User: What is the target, and where does the binder sit?

Expert: It is a transcriptional regulator from Flavobacteriales, or possibly one domain of it. The site spans helices and adjoining loops, with hydrophobic, polar and charged side chains.

User: Here is the target: MKAFNNKSLLILLAKRVKQLRTANKLTQEQAYNDTGIHFGRIEQGKRDASYTTIYKIADYFNLSMEEFFGDGFK

And the starting 72-residue minibinder: SPEDEQALQFLQALVVVATTATKLESFKKIAALAEELMEASPALEPYAAEVRRQLQETREVVEEREARRQQQ

How do they meet?

Expert: Every structure and effect on binding here comes from computation rather than measurement. The binder's first helix lies against target Tyr51, Met65 and Phe69, the following loop hydrogen-bonds to target Glu66, and the second helix runs along the target from Glu66 to Lys74.

User: What does A7R+A13V+K23E+S26G do?

Expert: It is predicted to diminish binding, and no reliable pose emerges. Originally, binder Ala13 rests on target Tyr51, while binder Ser26 and the Lys23 backbone hydrogen-bond to target Glu66. Removing the serine hydroxyl and putting an acid near Glu66 could both hurt, though no replacement is isolated.

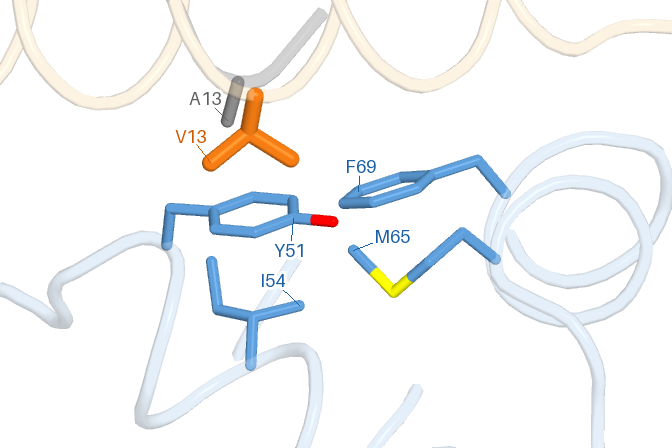
A13V, with the old side chain gray, the new one orange, and target Tyr51, Ile54, Met65 and Phe69 blue. Here and below, any dashes link polar atoms that lie close in one sampled model; the text goes by what most predictions agree on, which may be fewer bonds.

User: And A7V+K23V+S26N+L37P?

Expert: This variant is less likely to bind, by the model. Its placement is uncertain, but it alters binder residues that hold target Glu66, and proline at 37 may distort the second helix.

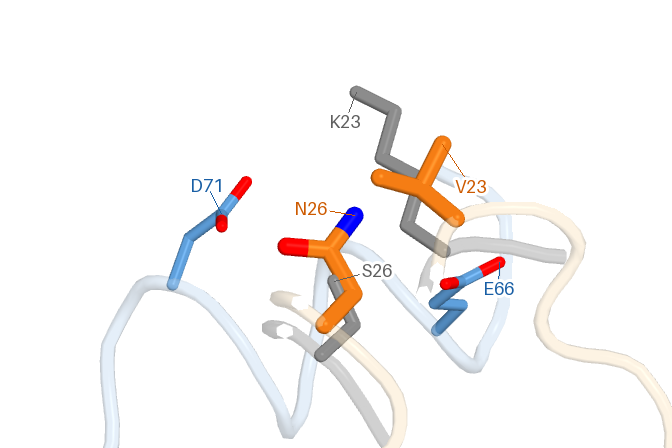
S26N and K23V, overlaid on the earlier pose near target Glu66 and Asp71.

User: What about E3Q+A21K?

Expert: It is expected to reduce affinity. Binder Glu3 has no lasting contact, and Ala21 in the loop only grazes target Glu66. Lysine might seem a natural partner for that acid, but there is no dependable pose, and the old contacts don't explain the result.

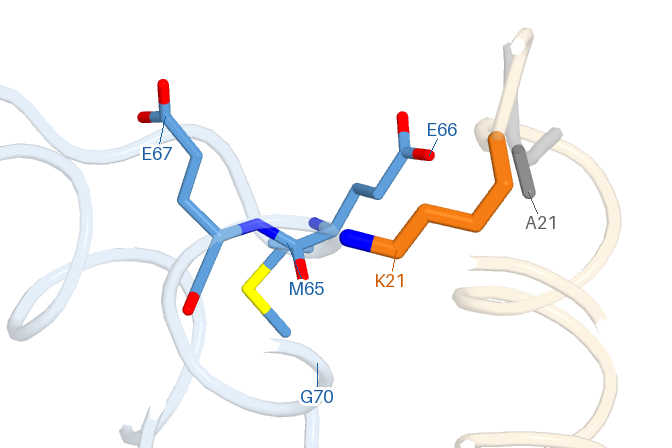
A21K, superimposed on the earlier pose beside target Met65, Glu66 and Glu67.

User: How does E3H+A21G fare?

Expert: By the model, it is less likely to bind, and its position is unresolved. Glycine could loosen the binder loop facing target Glu66, but its effect cannot be separated from the histidine's.

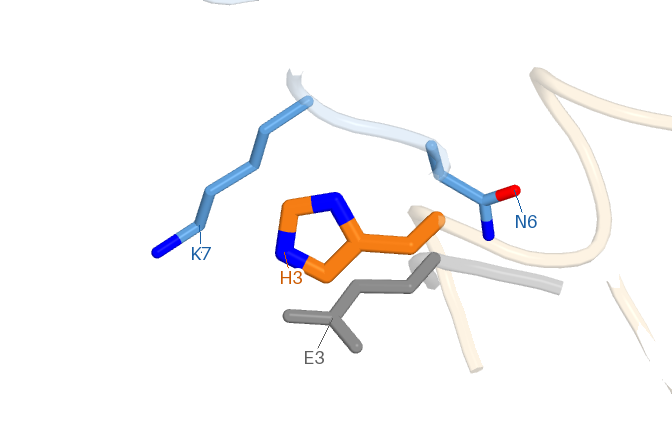
E3H near target Asn6 and Lys7.

User: What happens with L14A+L33K?

Expert: The pair is predicted to diminish binding. In the incumbent, the best design so far, Leu14 of the first helix meets target Phe69, and Leu33 of the second meets target Phe73. Shrinking one and charging the other probably weakens that hydrophobic packing, although the new contacts are uncertain.

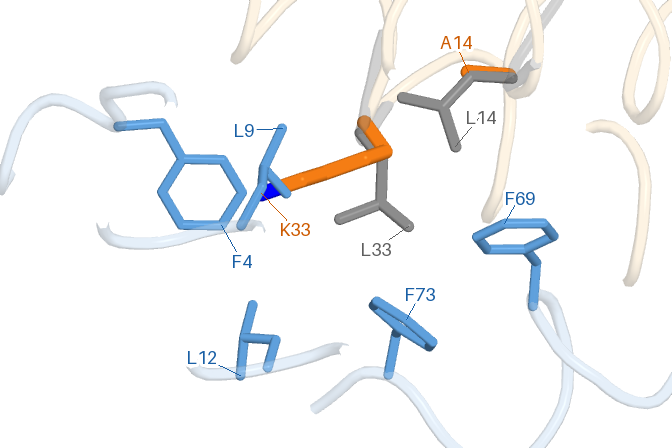
L33K and L14A, overlaid on the earlier pose by target Leu9, Phe69 and Phe73.

User: And E3K+V17S+L33H+E39R?

Expert: These replacements are expected to reduce affinity, and they yield no trustworthy complex. Neither binder glutamate has a steady partner, whereas Val17 lies against target Met65 and Phe69. More polar side chains there and at 33, opposite target Phe73, are the likelier cause.

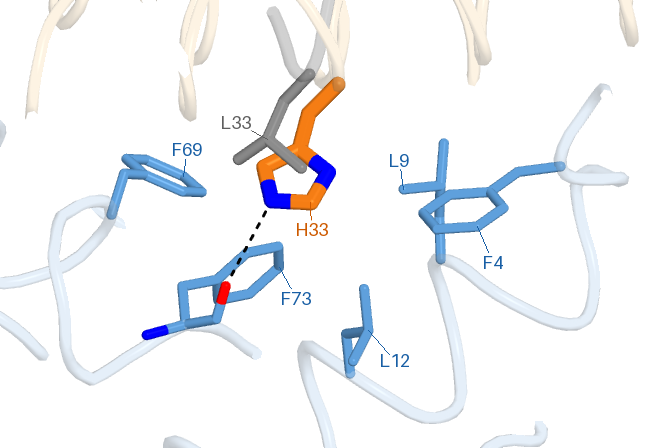
L33H among target Phe4, Leu9, Phe69 and Phe73.

User: What about V17F+A40Y?

Expert: It is less likely to bind, by the model, so the starting design remains the incumbent. Binder Phe17 may crowd target Met65 and Phe69, and tyrosine may not fit where Ala40 skims target Phe4 and Asn5. Without a settled pose, both ideas are tentative.

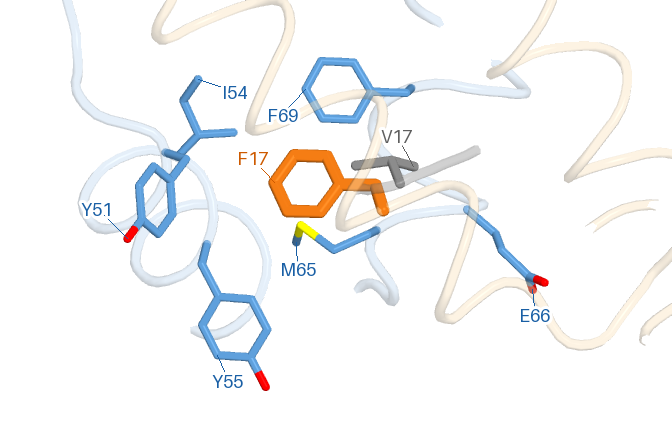
V17F beside target Tyr51, Ile54, Met65 and Phe69.

User: How does F10L+L14F+V17A+K29N fare?

Expert: It is predicted to boost binding greatly and becomes the incumbent. Binder Phe10 only brushes target Leu9 and Ile54, but its leucine replacement settles against the target's Leu10. Binder Phe14 keeps the contact with target Phe69 and adds Leu9, while the smaller Ala17 still reaches target Met65 and Phe69. Binder Asn29 hydrogen-bonds to the backbone of target Gly70 and removes a positive charge near target Lys74, plausibly easing repulsion.

Elsewhere, binder Gln6 and Gln9 gain hydrogen bonds to the backbones of target Ala49 and Tyr51, respectively. Gln9 also meets target Ser50, while binder Ala13 leaves Tyr51. Redistributing bulk may seat the first helix better, but the credit belongs to the whole set.

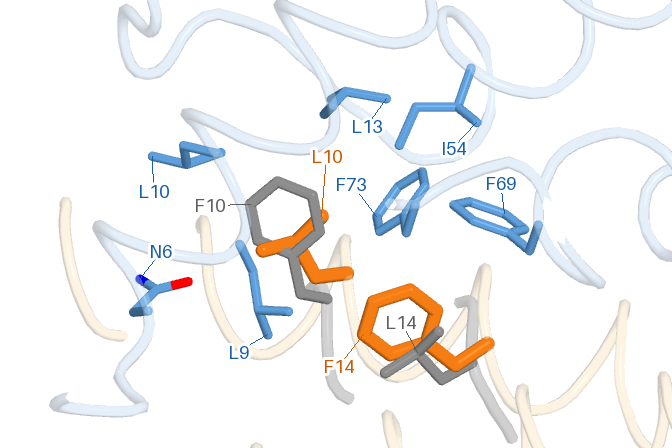
F10L and L14F with target Leu9, Leu10, Ile54 and Phe69.

User: On that background, what does E3Q+K23N do?

Expert: It is expected to reduce affinity sharply, leaving no reliable pose. Binder Glu3 now hydrogen-bonds to target Asn6, and binder Lys23 to target Glu66. Both use their backbones, which the replacements retain, so these contacts offer no clear explanation.

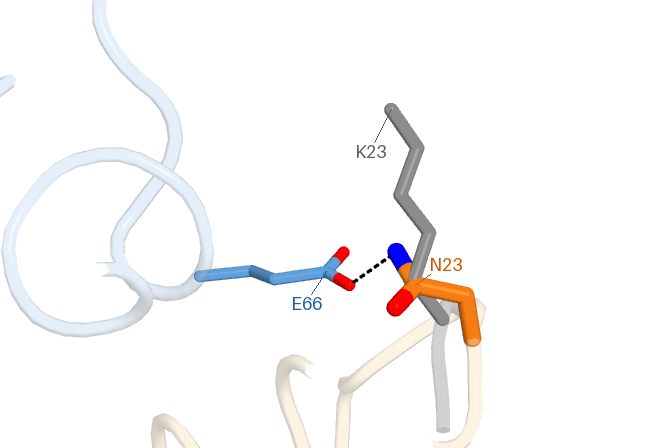
K23N next to target Glu66.

User: And Q6E+A7V+F14D+A21G?

Expert: The variant is far less likely to bind, by the model, and cannot be placed with confidence. Aspartate puts a charge where binder Phe14 covers target Leu9 and Phe69, probably a costly mismatch. The other replacements may contribute, since binder Gln6 contacts target Leu10, Arg47 and Ala49, and binder Ala21 rests on target Glu66.

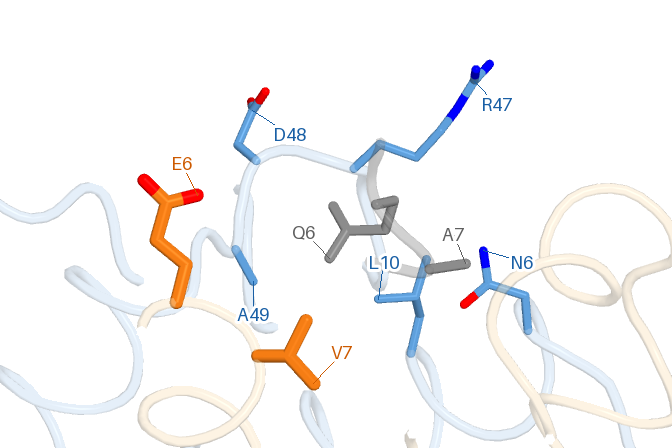
Q6E and A7V, laid over the earlier pose near target Asn6, Leu10, Arg47 and Ala49.

User: What about Q12L+E25K?

Expert: This pair is expected to enhance affinity substantially, and both replacements join the incumbent. Binder Leu12 lies against target Tyr51 as the glutamine does, but a nonpolar side chain may suit the aromatic ring better. In the second helix, Glu25 has no steady contact and Lys25 only grazes target Gly70. The charge reversal might complement target Glu66 and Asp71 at a distance, though neither replacement is assessed alone.

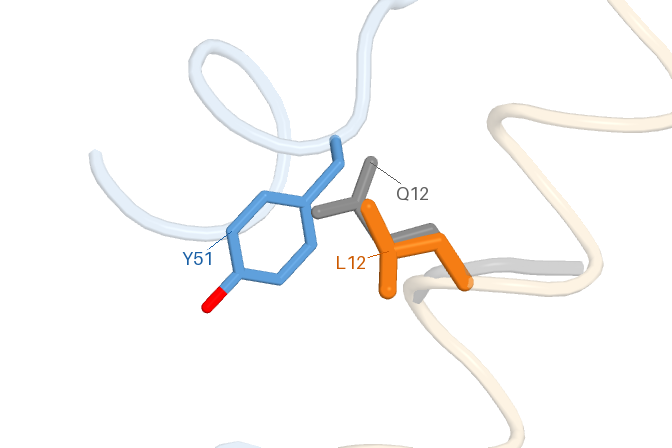
Q12L beside target Tyr51.

User: What happens with A13L+K25N?

Expert: It is predicted to diminish binding markedly. Binder Leu13 keeps alanine's contacts with target Ile54 and Phe69 and adds Tyr51, yet binder Gln6 and Gln9 lose their hydrogen bonds to the target backbone, and Gln9 leaves target Ser50. The larger side chain may wedge the helix out of position. Binder Asn25 also gives up the positive charge and the light touch on target Gly70.

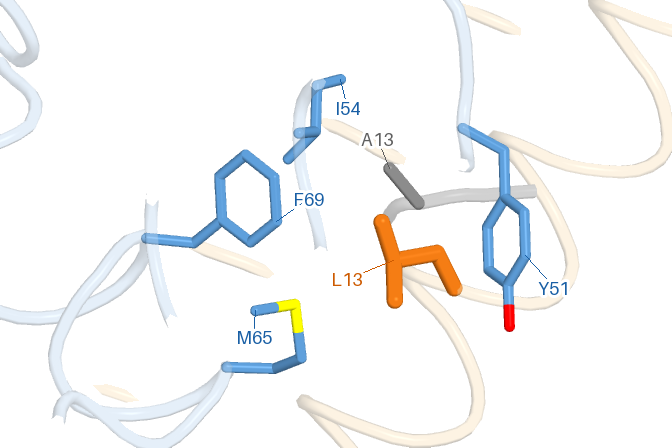
A13L among target Tyr51, Ile54, Met65 and Phe69.

User: How does I30E+E36Y fare?

Expert: By the model, it is much less likely to bind, with no dependable pose. Binder Ile30 sits against target Glu66, Phe69 and Gly70, so glutamate there would probably trade hydrophobic packing for repulsion. Tyrosine could also disturb the contact between binder Glu36 and target Phe4.

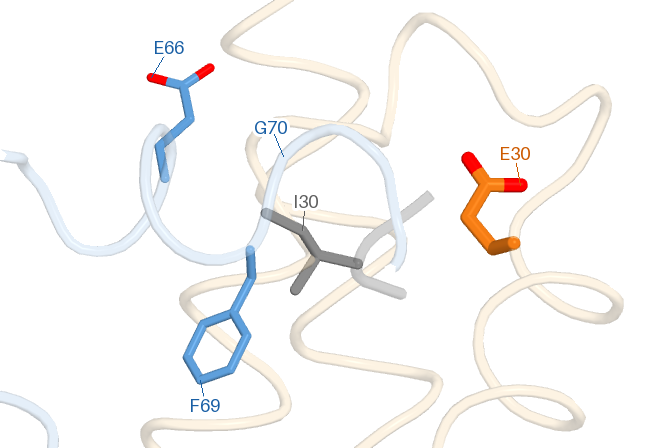
I30E, superimposed on the earlier pose by target Glu66, Phe69 and Gly70.

User: And Q6Y+A7R+L10E+I30A?

Expert: The combination is expected to reduce affinity steeply. The new arrangement is unclear, but several losses are plausible. Binder Tyr6 lacks the amide that bonds to target Ala49, binder Glu10 brings charge to the target's Leu10, and binder Ala30 offers less surface to target Phe69.

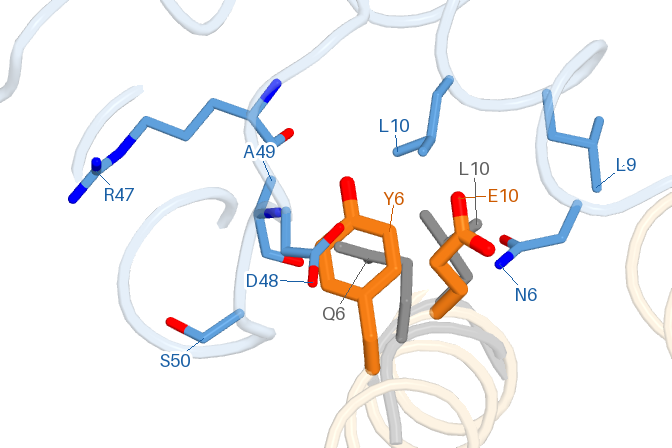
Q6Y and L10E, overlaid on the earlier pose near target Leu9, Leu10, Arg47 and Ala49.

User: What does A7L+A40V do?

Expert: It is predicted to diminish binding greatly. Both alanines make only glancing contact, whereas binder Leu7 presses on target Asn6 and binder Val40 on target Asn5. Meanwhile, binder Gln6 loses its hold on target Leu10 and its hydrogen bond to Ala49. Hydrophobic bulk against these polar residues may displace more useful interactions.

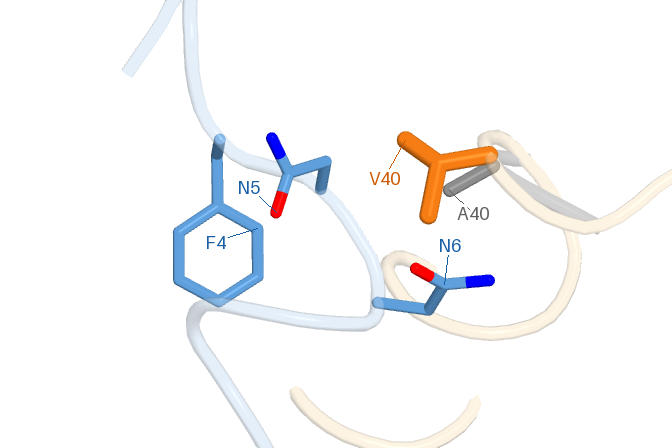
A40V beside target Phe4, Asn5 and Asn6.

User: What about Q6N+L12S?

Expert: This variant is far less likely to bind, by the model. The binder's new Asn6 touches target Asp48 instead of Leu10 and Ala49, apparently too short to keep the backbone hydrogen bond. Binder Ser12 loses contact with target Tyr51. Binder Ser26 gains a hydrogen bond to target Glu66, and binder Ala40 meets target Asn5, but these evidently don't compensate.

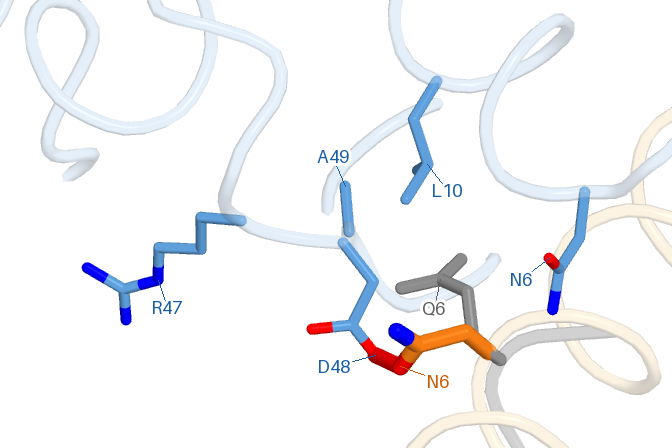
Q6N with target Leu10, Arg47, Asp48 and Ala49.

User: Which design is best overall?

Expert: The one carrying F10L+Q12L+L14F+V17A+E25K+K29N, which is far more likely to bind than the start, by the model, and has a confidently predicted interface.

Its sequence is: SPEDEQALQLLLAFVVAATTATKLKSFKNIAALAEELMEASPALEPYAAEVRRQLQETREVVEEREARRQQQ

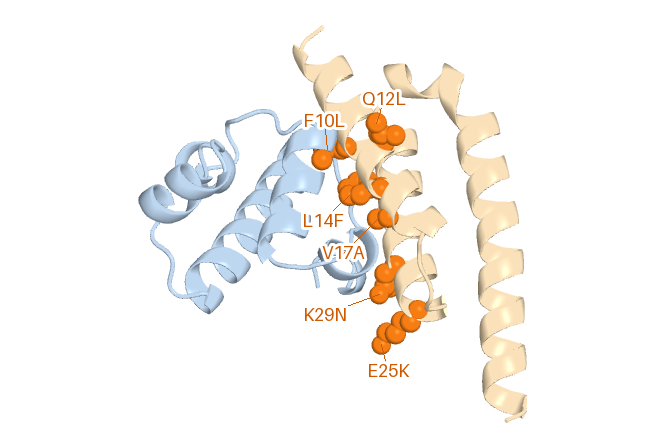
The whole final complex, with the target pale blue, the binder pale orange, and side chains that differ from the start as orange spheres.

User: What does this target want from a binder?

Expert: The predictions favor a hydrophobic first-helix face with carefully placed bulk. Binder Leu10 meets target Leu10, and binder Phe14 covers target Leu9, Phe69 and Phe73. Binder Leu12 and Val16 lie against target Tyr51, while small alanines at 13 and 17 fit against target Phe69. On the second helix, Ile30, Leu33 and Leu37 extend the nonpolar surface over target Phe69, Phe73 and Leu9.

They also favor polar anchors: glutamines at binder 6 and 9 and asparagine at 29 for the target backbone, and the binder's Thr22 and Lys23 loop for target Glu66.

Because replacements come in groups, the cautions are inferences. The predictions argue against charged or polar side chains at binder 10, 14, 17, 30 and 33, extra bulk at 7, 13, 17 and 40, shortening Gln6, and altering the loop at 21 or 23. An added contact appears to be a poor trade when it costs the hydrogen bonds to the target backbone.